The binder covers a surface of glutathione peroxidase built mostly from loops, where a tryptophan, two phenylalanines and a leucine lie among positively charged lysine and arginine side chains.

Target sequence: MGASQSISENSIHEFTVKDARGKDVNLNAYRGKVLLVINVASKCGFADANYTQLTQLYSTYKSRGLEILAFPCNQFLKKEPGTSIEAHDFACTRYKAQYPIFGKIRVNGSDSAPVFKFLKSQKSGFVGSRIKWNFTKFLVDQEGHVINRYSPTTKPLAIEKDIKKALRLA

Starting design, an 82-residue minibinder: QRILTAEEQFNEILKEAKEKGFKDVEDELVFMAEKVKKTINDEVKDILFVEVFIELDDSNGEYSEEYIDKFADRIFKIANEQ

A model of the two together, with the target as the first chain:
Amino acid sequence: MGASQSISENSIHEFTVKDARGKDVNLNAYRGKVLLVINVASKCGFADANYTQLTQLYSTYKSRGLEILAFPCNQFLKKEPGTSIEAHDFACTRYKAQYPIFGKIRVNGSDSAPVFKFLKSQKSGFVGSRIKWNFTKFLVDQEGHVINRYSPTTKPLAIEKDIKKALRLA
Amino acid sequence: QRILTAEEQFNEILKEAKEKGFKDVEDELVFMAEKVKKTINDEVKDILFVEVFIELDDSNGEYSEEYIDKFADRIFKIANEQ
Repeated sequence: MGASQSISENSIHEFTVKDARGKDVNLNAYRGKVLLVINVASKCGFADANYTQLTQLYSTYKSRGLEILAFPCNQFLKKEPGTSIEAHDFACTRYKAQYPIFGKIRVNGSDSAPVFKFLKSQKSGFVGSRIKWNFTKFLVDQEGHVINRYSPTTKPLAIEKDIKKALRLA
Repeated sequence: QRILTAEEQFNEILKEAKEKGFKDVEDELVFMAEKVKKTINDEVKDILFVEVFIELDDSNGEYSEEYIDKFADRIFKIANEQ
């Protein structure tokens, strides 16, 4: 009988994404980590605060088991117009991002990335599960299950308490 | 008086817009864009865009994605013009 053949409805670890250079990355590499997953856009008015605070969170919690998975997306008023490489380089050079910046994706619509279809399916409870803007966040536990979803206006440091709880630090 | 956060500034603008009693959500959002235009904090402008997508996307399918994008472009121009 065949193995489990496709997407686990319960775990992000079953998905493969592309890095900024188009190489496949299987998210099972992040098993055991608490994940903060976020769609990003370099030209958005939220970018400065979000990237700054993501770098702060990462420097504090990386060694304690946090990983940040950032996905550039151009769907919201074209605030990420460049290539995947340009988005990656912007975050890394301007904000010293040392966490993964993946290839550009779509987060809404029939051609949205399967990982975002999964994330949205796991935290519904609003009218429509659509991503509403740049810098929407999902917190994912060590087993790949979605803990919570945060609006674009929630800054990364406001999530710190939930991150510590998921890491079992307080 | 303390300095208001971007969310607090937006909420004051929203309160003013609600007091005007607009019948159409588009007119309310246009009014808010004219007020947001005067703010120097780009975060207030992006909160407005979040509200545009929430209000029109949550309209039970009343607005197409193309319409929402075009209206958001209109709001962007108002909020960022002179």

Every structure and every judgment about binding here comes from computational prediction, not measurement.

At the start, binder helix 3 lays I47, F49, V50 and F53 across a patch formed by target F46, L77, W133, P152 and T153, while binder D46 hydrogen-bonds to the backbone of target G45. Acidic binder residues pair with target R130, K132 and K155, and helix 4 helps cover target L77. Each mutant is compared with the working design, the best one so far.

The first mutant, D58E with D69F, is predicted to be damaging. Binder D58 rests against target V127 and forms a salt bridge with K132, whereas binder D69 only grazes target L77. The mutant has no reliable pose, so it is unclear whether the longer acid or the new ring is responsible.

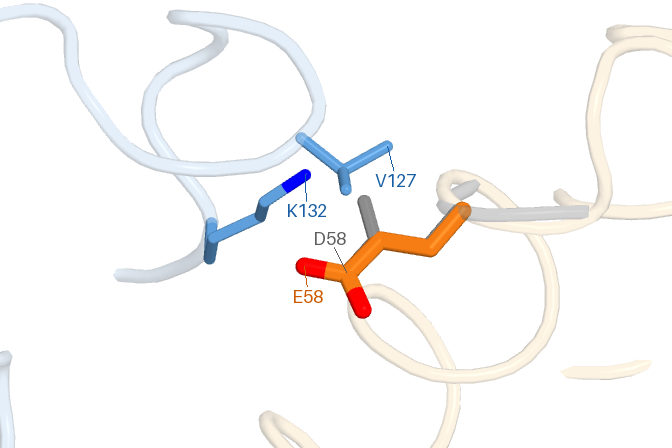
D58E, laid onto the earlier design's pose near target V127 and K132, with the old side chain gray, the new one orange and target residues blue. Each close-up shows one of several predicted models, with close polar atoms joined by dashes; only those that persist from model to model count as bonds in the text.

D57E with E65D is also predicted to be damaging. In the working design, binder D57 forms salt bridges with target R130 and K132, and binder E65 with R130. Both edits conserve charge, yet the complex cannot be modelled with confidence, which suggests that reach matters at one or both positions.

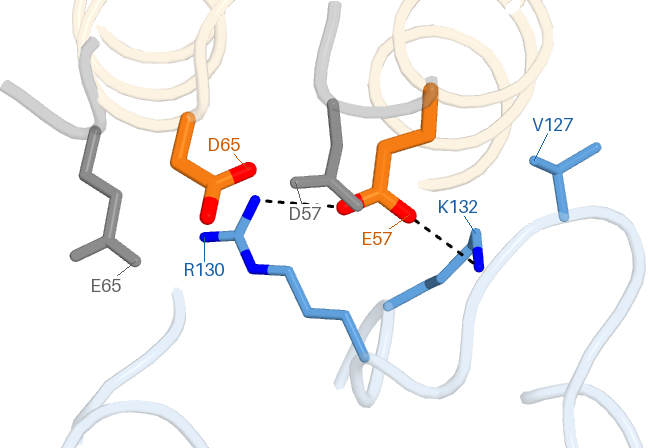
D57E and E65D beside target V127, R130 and K132.

Pairing D42Q with F49V is predicted to be damaging. Binder D42 hardly meets target G45, but binder F49 sits against target L77 and W133. A short, branched valine may fail to fill that space, though there is no dependable pose to check and neither edit is isolated.

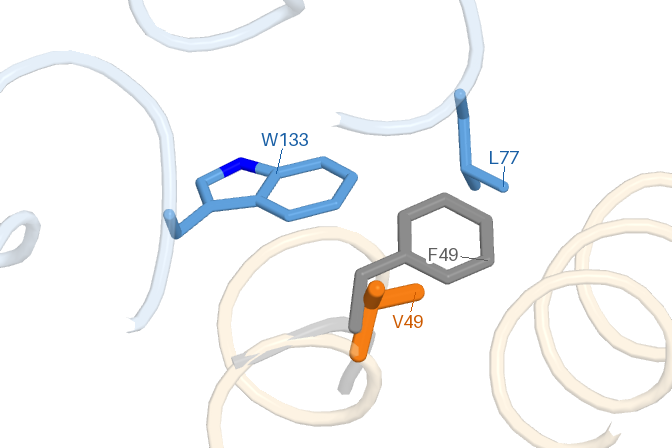
F49V with target L77 and W133.

The mutant carrying D46L, D57T and A72L is predicted to be severely damaging. Leucine cannot supply the side-chain hydrogen bonding of binder D46, threonine lacks the charge that pairs with target R130 and K132, and a larger residue 72 could crowd target L77. Any of these might explain why no convincing pose emerges.

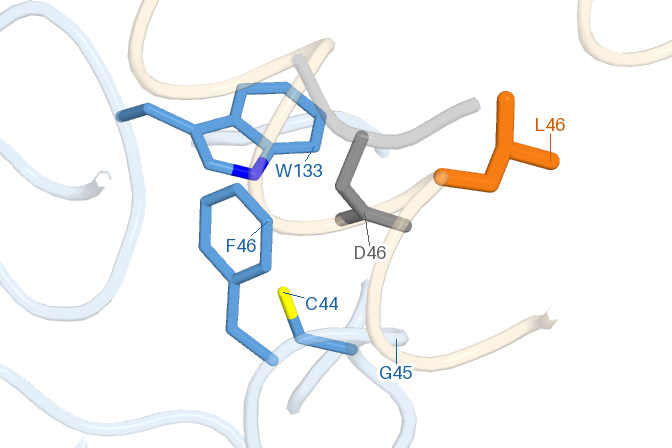
D46L, laid onto the earlier design's pose, among target C44, G45, F46 and W133.

I47Y with F53Y is predicted to be strongly advantageous. Binder Y47 keeps the isoleucine's contacts with target F46 and T153. Where binder F53 met only target W133, Y53 also reaches target F76 and K132, and binder V50 gains contact with target T153. Tyrosine offers a broad ring with a polar tip, which plausibly suits a hydrophobic patch bordered by charges. The edits share the credit, and both enter the working design.

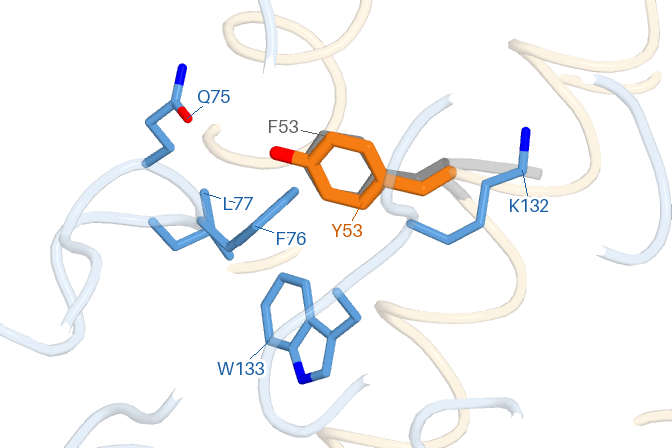
F53Y with target Q75, F76, L77, K132 and W133.

Together, D46N, Y53W and D69N are predicted to be highly damaging. Binder N46 stays against target G45 and F46 but loses the aspartate's hydrogen bonds to the G45 backbone and W133. Binder W53 adds contact with target R130, binder F49 loses target L77, and position 69 stays marginal. The missing hydrogen bonds are a likely cause, although the bulky tryptophan may also unsettle the helix.

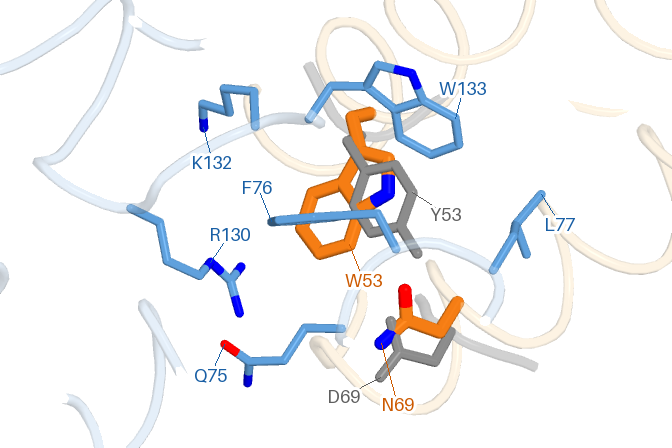
Y53W and D69N near target Q75, F76, L77, R130, K132 and W133.

The combination of E43N, D57Y and Y63N is predicted to be damaging. Binder E43 lies on target F46 and pairs with K155, and asparagine does neither. Binder Y57 still touches target R130 and K132, but without the salt bridges, and binder V50 slips off target P152. Binder loop position 63 remains peripheral, so lost charge pairing is the simplest reading.

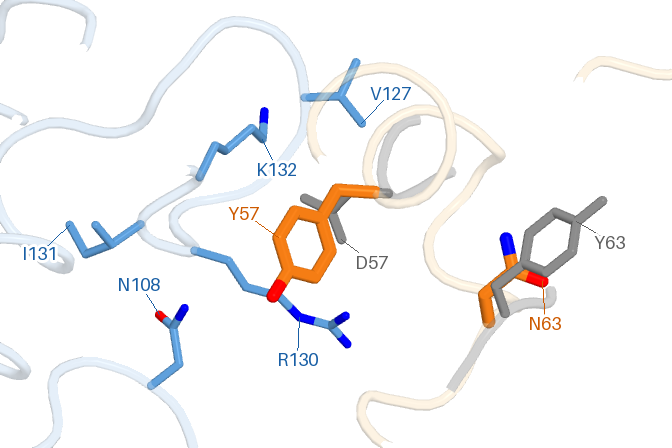
D57Y and Y63N near target V127, R130 and K132.

F49R with D58E is predicted to be very damaging. Arginine puts a charge where binder F49 covers the hydrophobic target L77 and W133, probably a poor match. Binder D58 by now only rests on target V127. No trustworthy pose results, and since D58E appears in an earlier unfavorable mutant, it may contribute here too.

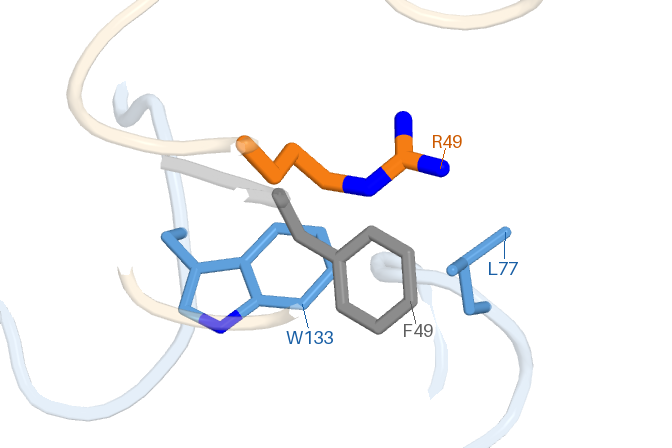
F49R beside target L77 and W133.

Making Y47H and F71M together is predicted to be damaging. Binder H47 retains target F46 and T153, binder position 71 has no lasting target contact in either form, and binder D46 even gains a hydrogen bond to the backbone of target F46. The contacts do not explain this result.

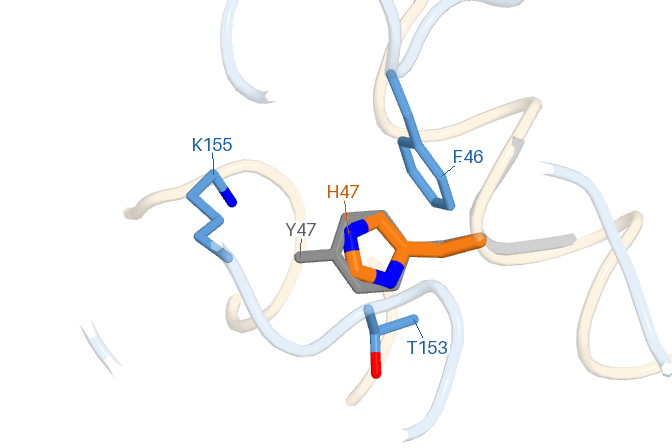
Y47H with target F46, T153 and K155.

D42N, Y47L and D57N are jointly predicted to be severely damaging. Binder L47 keeps target F46 but loses T153, and binder V50 parts from target P152 and T153. Binder N57 trades the salt bridges for a hydrogen bond to target R130, while position 42 stays off the interface. Thinner packing and the missing charge may both count.

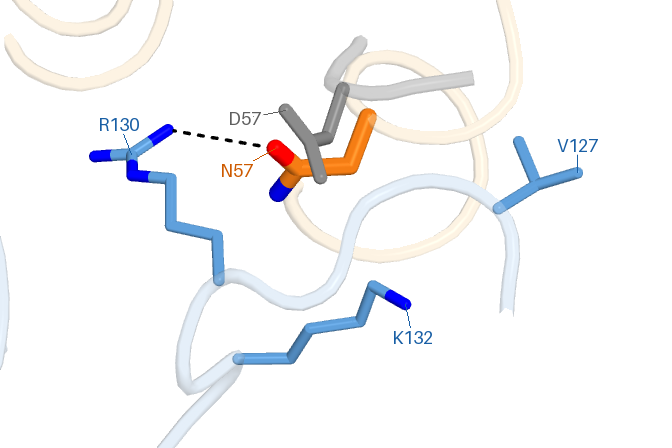
D57N with target V127, R130 and K132.

The mutant with F49L, D58K and F76E is predicted to be advantageous. Binder L49 preserves the contacts with target L77 and W133, so a ring appears unnecessary there. Binder K58 lies against target V127, as the aspartate did. Binder E76 still covers target L77 and adds a salt bridge to K79, a plausible source of the gain, though no mutant isolates it. All three edits join the working design.

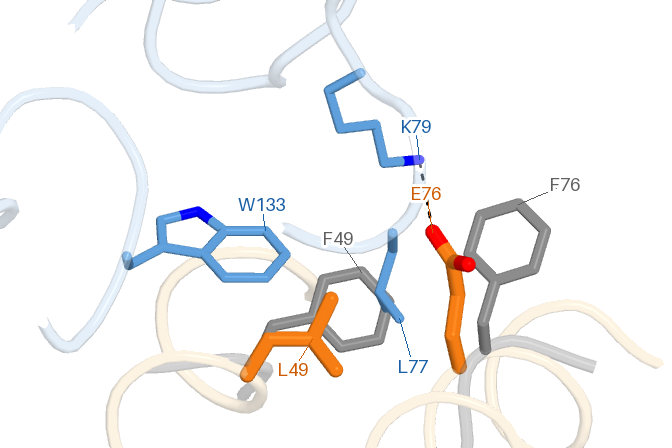
F49L and F76E with target L77, K79 and W133.

E65F with D73L is predicted to be highly damaging. Binder residue 65 lies against target R130 before and after, and residue 73 only brushes target L77, so the contacts leave the drop unexplained. One possibility is that replacing two acids with hydrophobic groups suits this basic surface poorly.

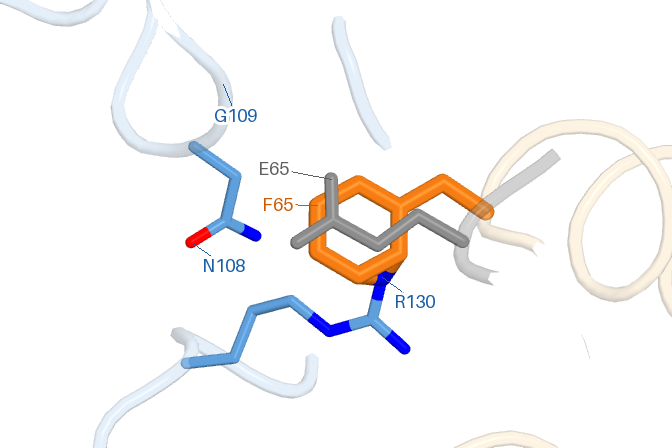
E65F near target N108, G109 and R130.

Combining E43Q, Y53M and K58T is predicted to be very damaging. Binder Q43 hydrogen-bonds to the backbone of target G45 but gives up F46 and the K155 salt bridge. Binder M53 loses target F76, while T58 keeps target V127. Binder D46 also loses its hydrogen bond to target W133, and binder I54 its contact with target K132, suggesting a disturbance along much of helix 3.

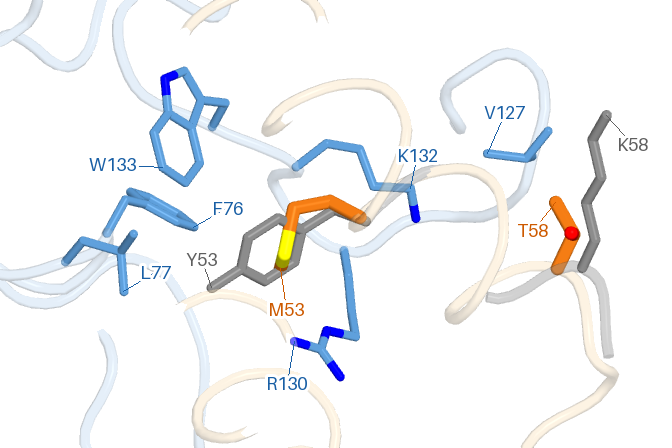
Y53M and K58T among target F76, L77, V127, R130, K132 and W133.

D46M with D57E is predicted to be severely damaging. Methionine is a poor substitute for the aspartate that hydrogen-bonds to target G45 and W133, and glutamate lengthens the acid paired with target K132. The binder cannot be placed reliably, so the cause is uncertain, but the outcome matches every other mutant that alters either position.

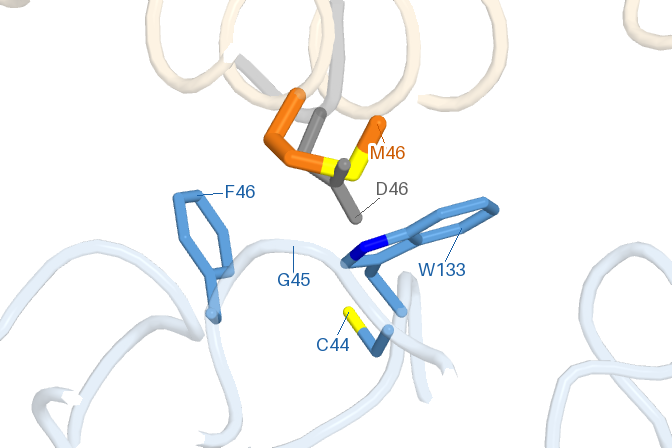
D46M among target C44, G45, F46 and W133.

V30E, I54Y and K58D together are predicted to be tolerated, with essentially no change. Binder position 30 has no persistent target contact either way. Binder Y54 keeps target K132 and adds F126, and the backbone of binder D57 gains a hydrogen bond to K132, while binder D58 largely withdraws from target V127. Gains and losses may cancel, and the working design stays as it is.

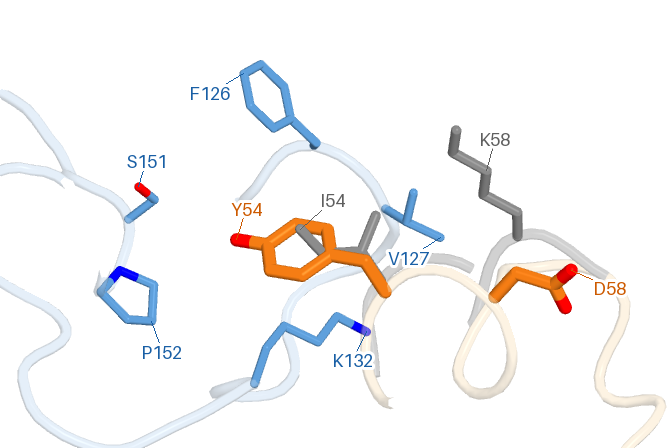
I54Y and K58D near target F126, V127, K132, S151 and P152.

The best design overall carries I47Y, F49L, F53Y, D58K and F76E. It ranks far above the start in the predictions, and its interface is modelled with confidence.

Final sequence: QRILTAEEQFNEILKEAKEKGFKDVEDELVFMAEKVKKTINDEVKDYLLVEVYIELDKSNGEYSEEYIDKFADRIEKIANEQ

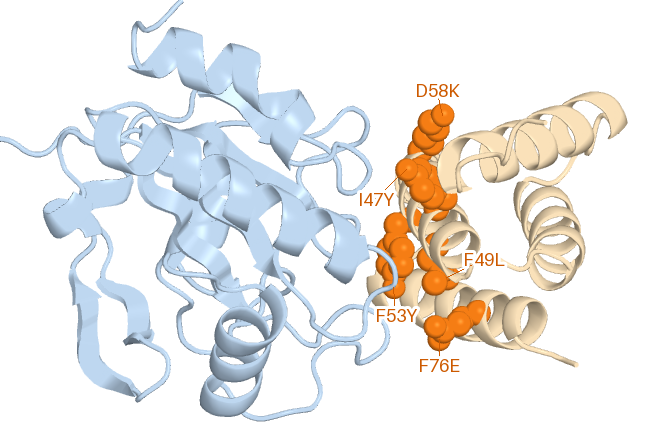
The whole final complex, with the target pale blue, the binder pale orange and side chains that differ from the start as orange spheres.

The predictions favor a helix with a hydrophobic middle and well-placed acids on either side, though every preference is inferred from combined edits. In the middle, they favor tyrosine at binder 47, which covers target F46 and T153 and in the final model hydrogen-bonds to K155, and tyrosine at binder 53, spanning target F76, K132 and W133. Binder V50 sits between them, and leucine or phenylalanine at binder 49 covers target L77 and W133.

Among the acids, binder D46 hydrogen-bonds to target G45 and W133, while binder E43, D57 and E76 pair with target K155, K132 and K79 respectively, and binder E65 lies against target R130. Binder positions 54 and 58 appear more flexible, although both mutants with E58 fare worse. The predictions argue against neutralizing the acids at binder 43, 46, 57 or 65, changing their length at 57 and 65, replacing either interface tyrosine, or putting a short or charged side chain at 49.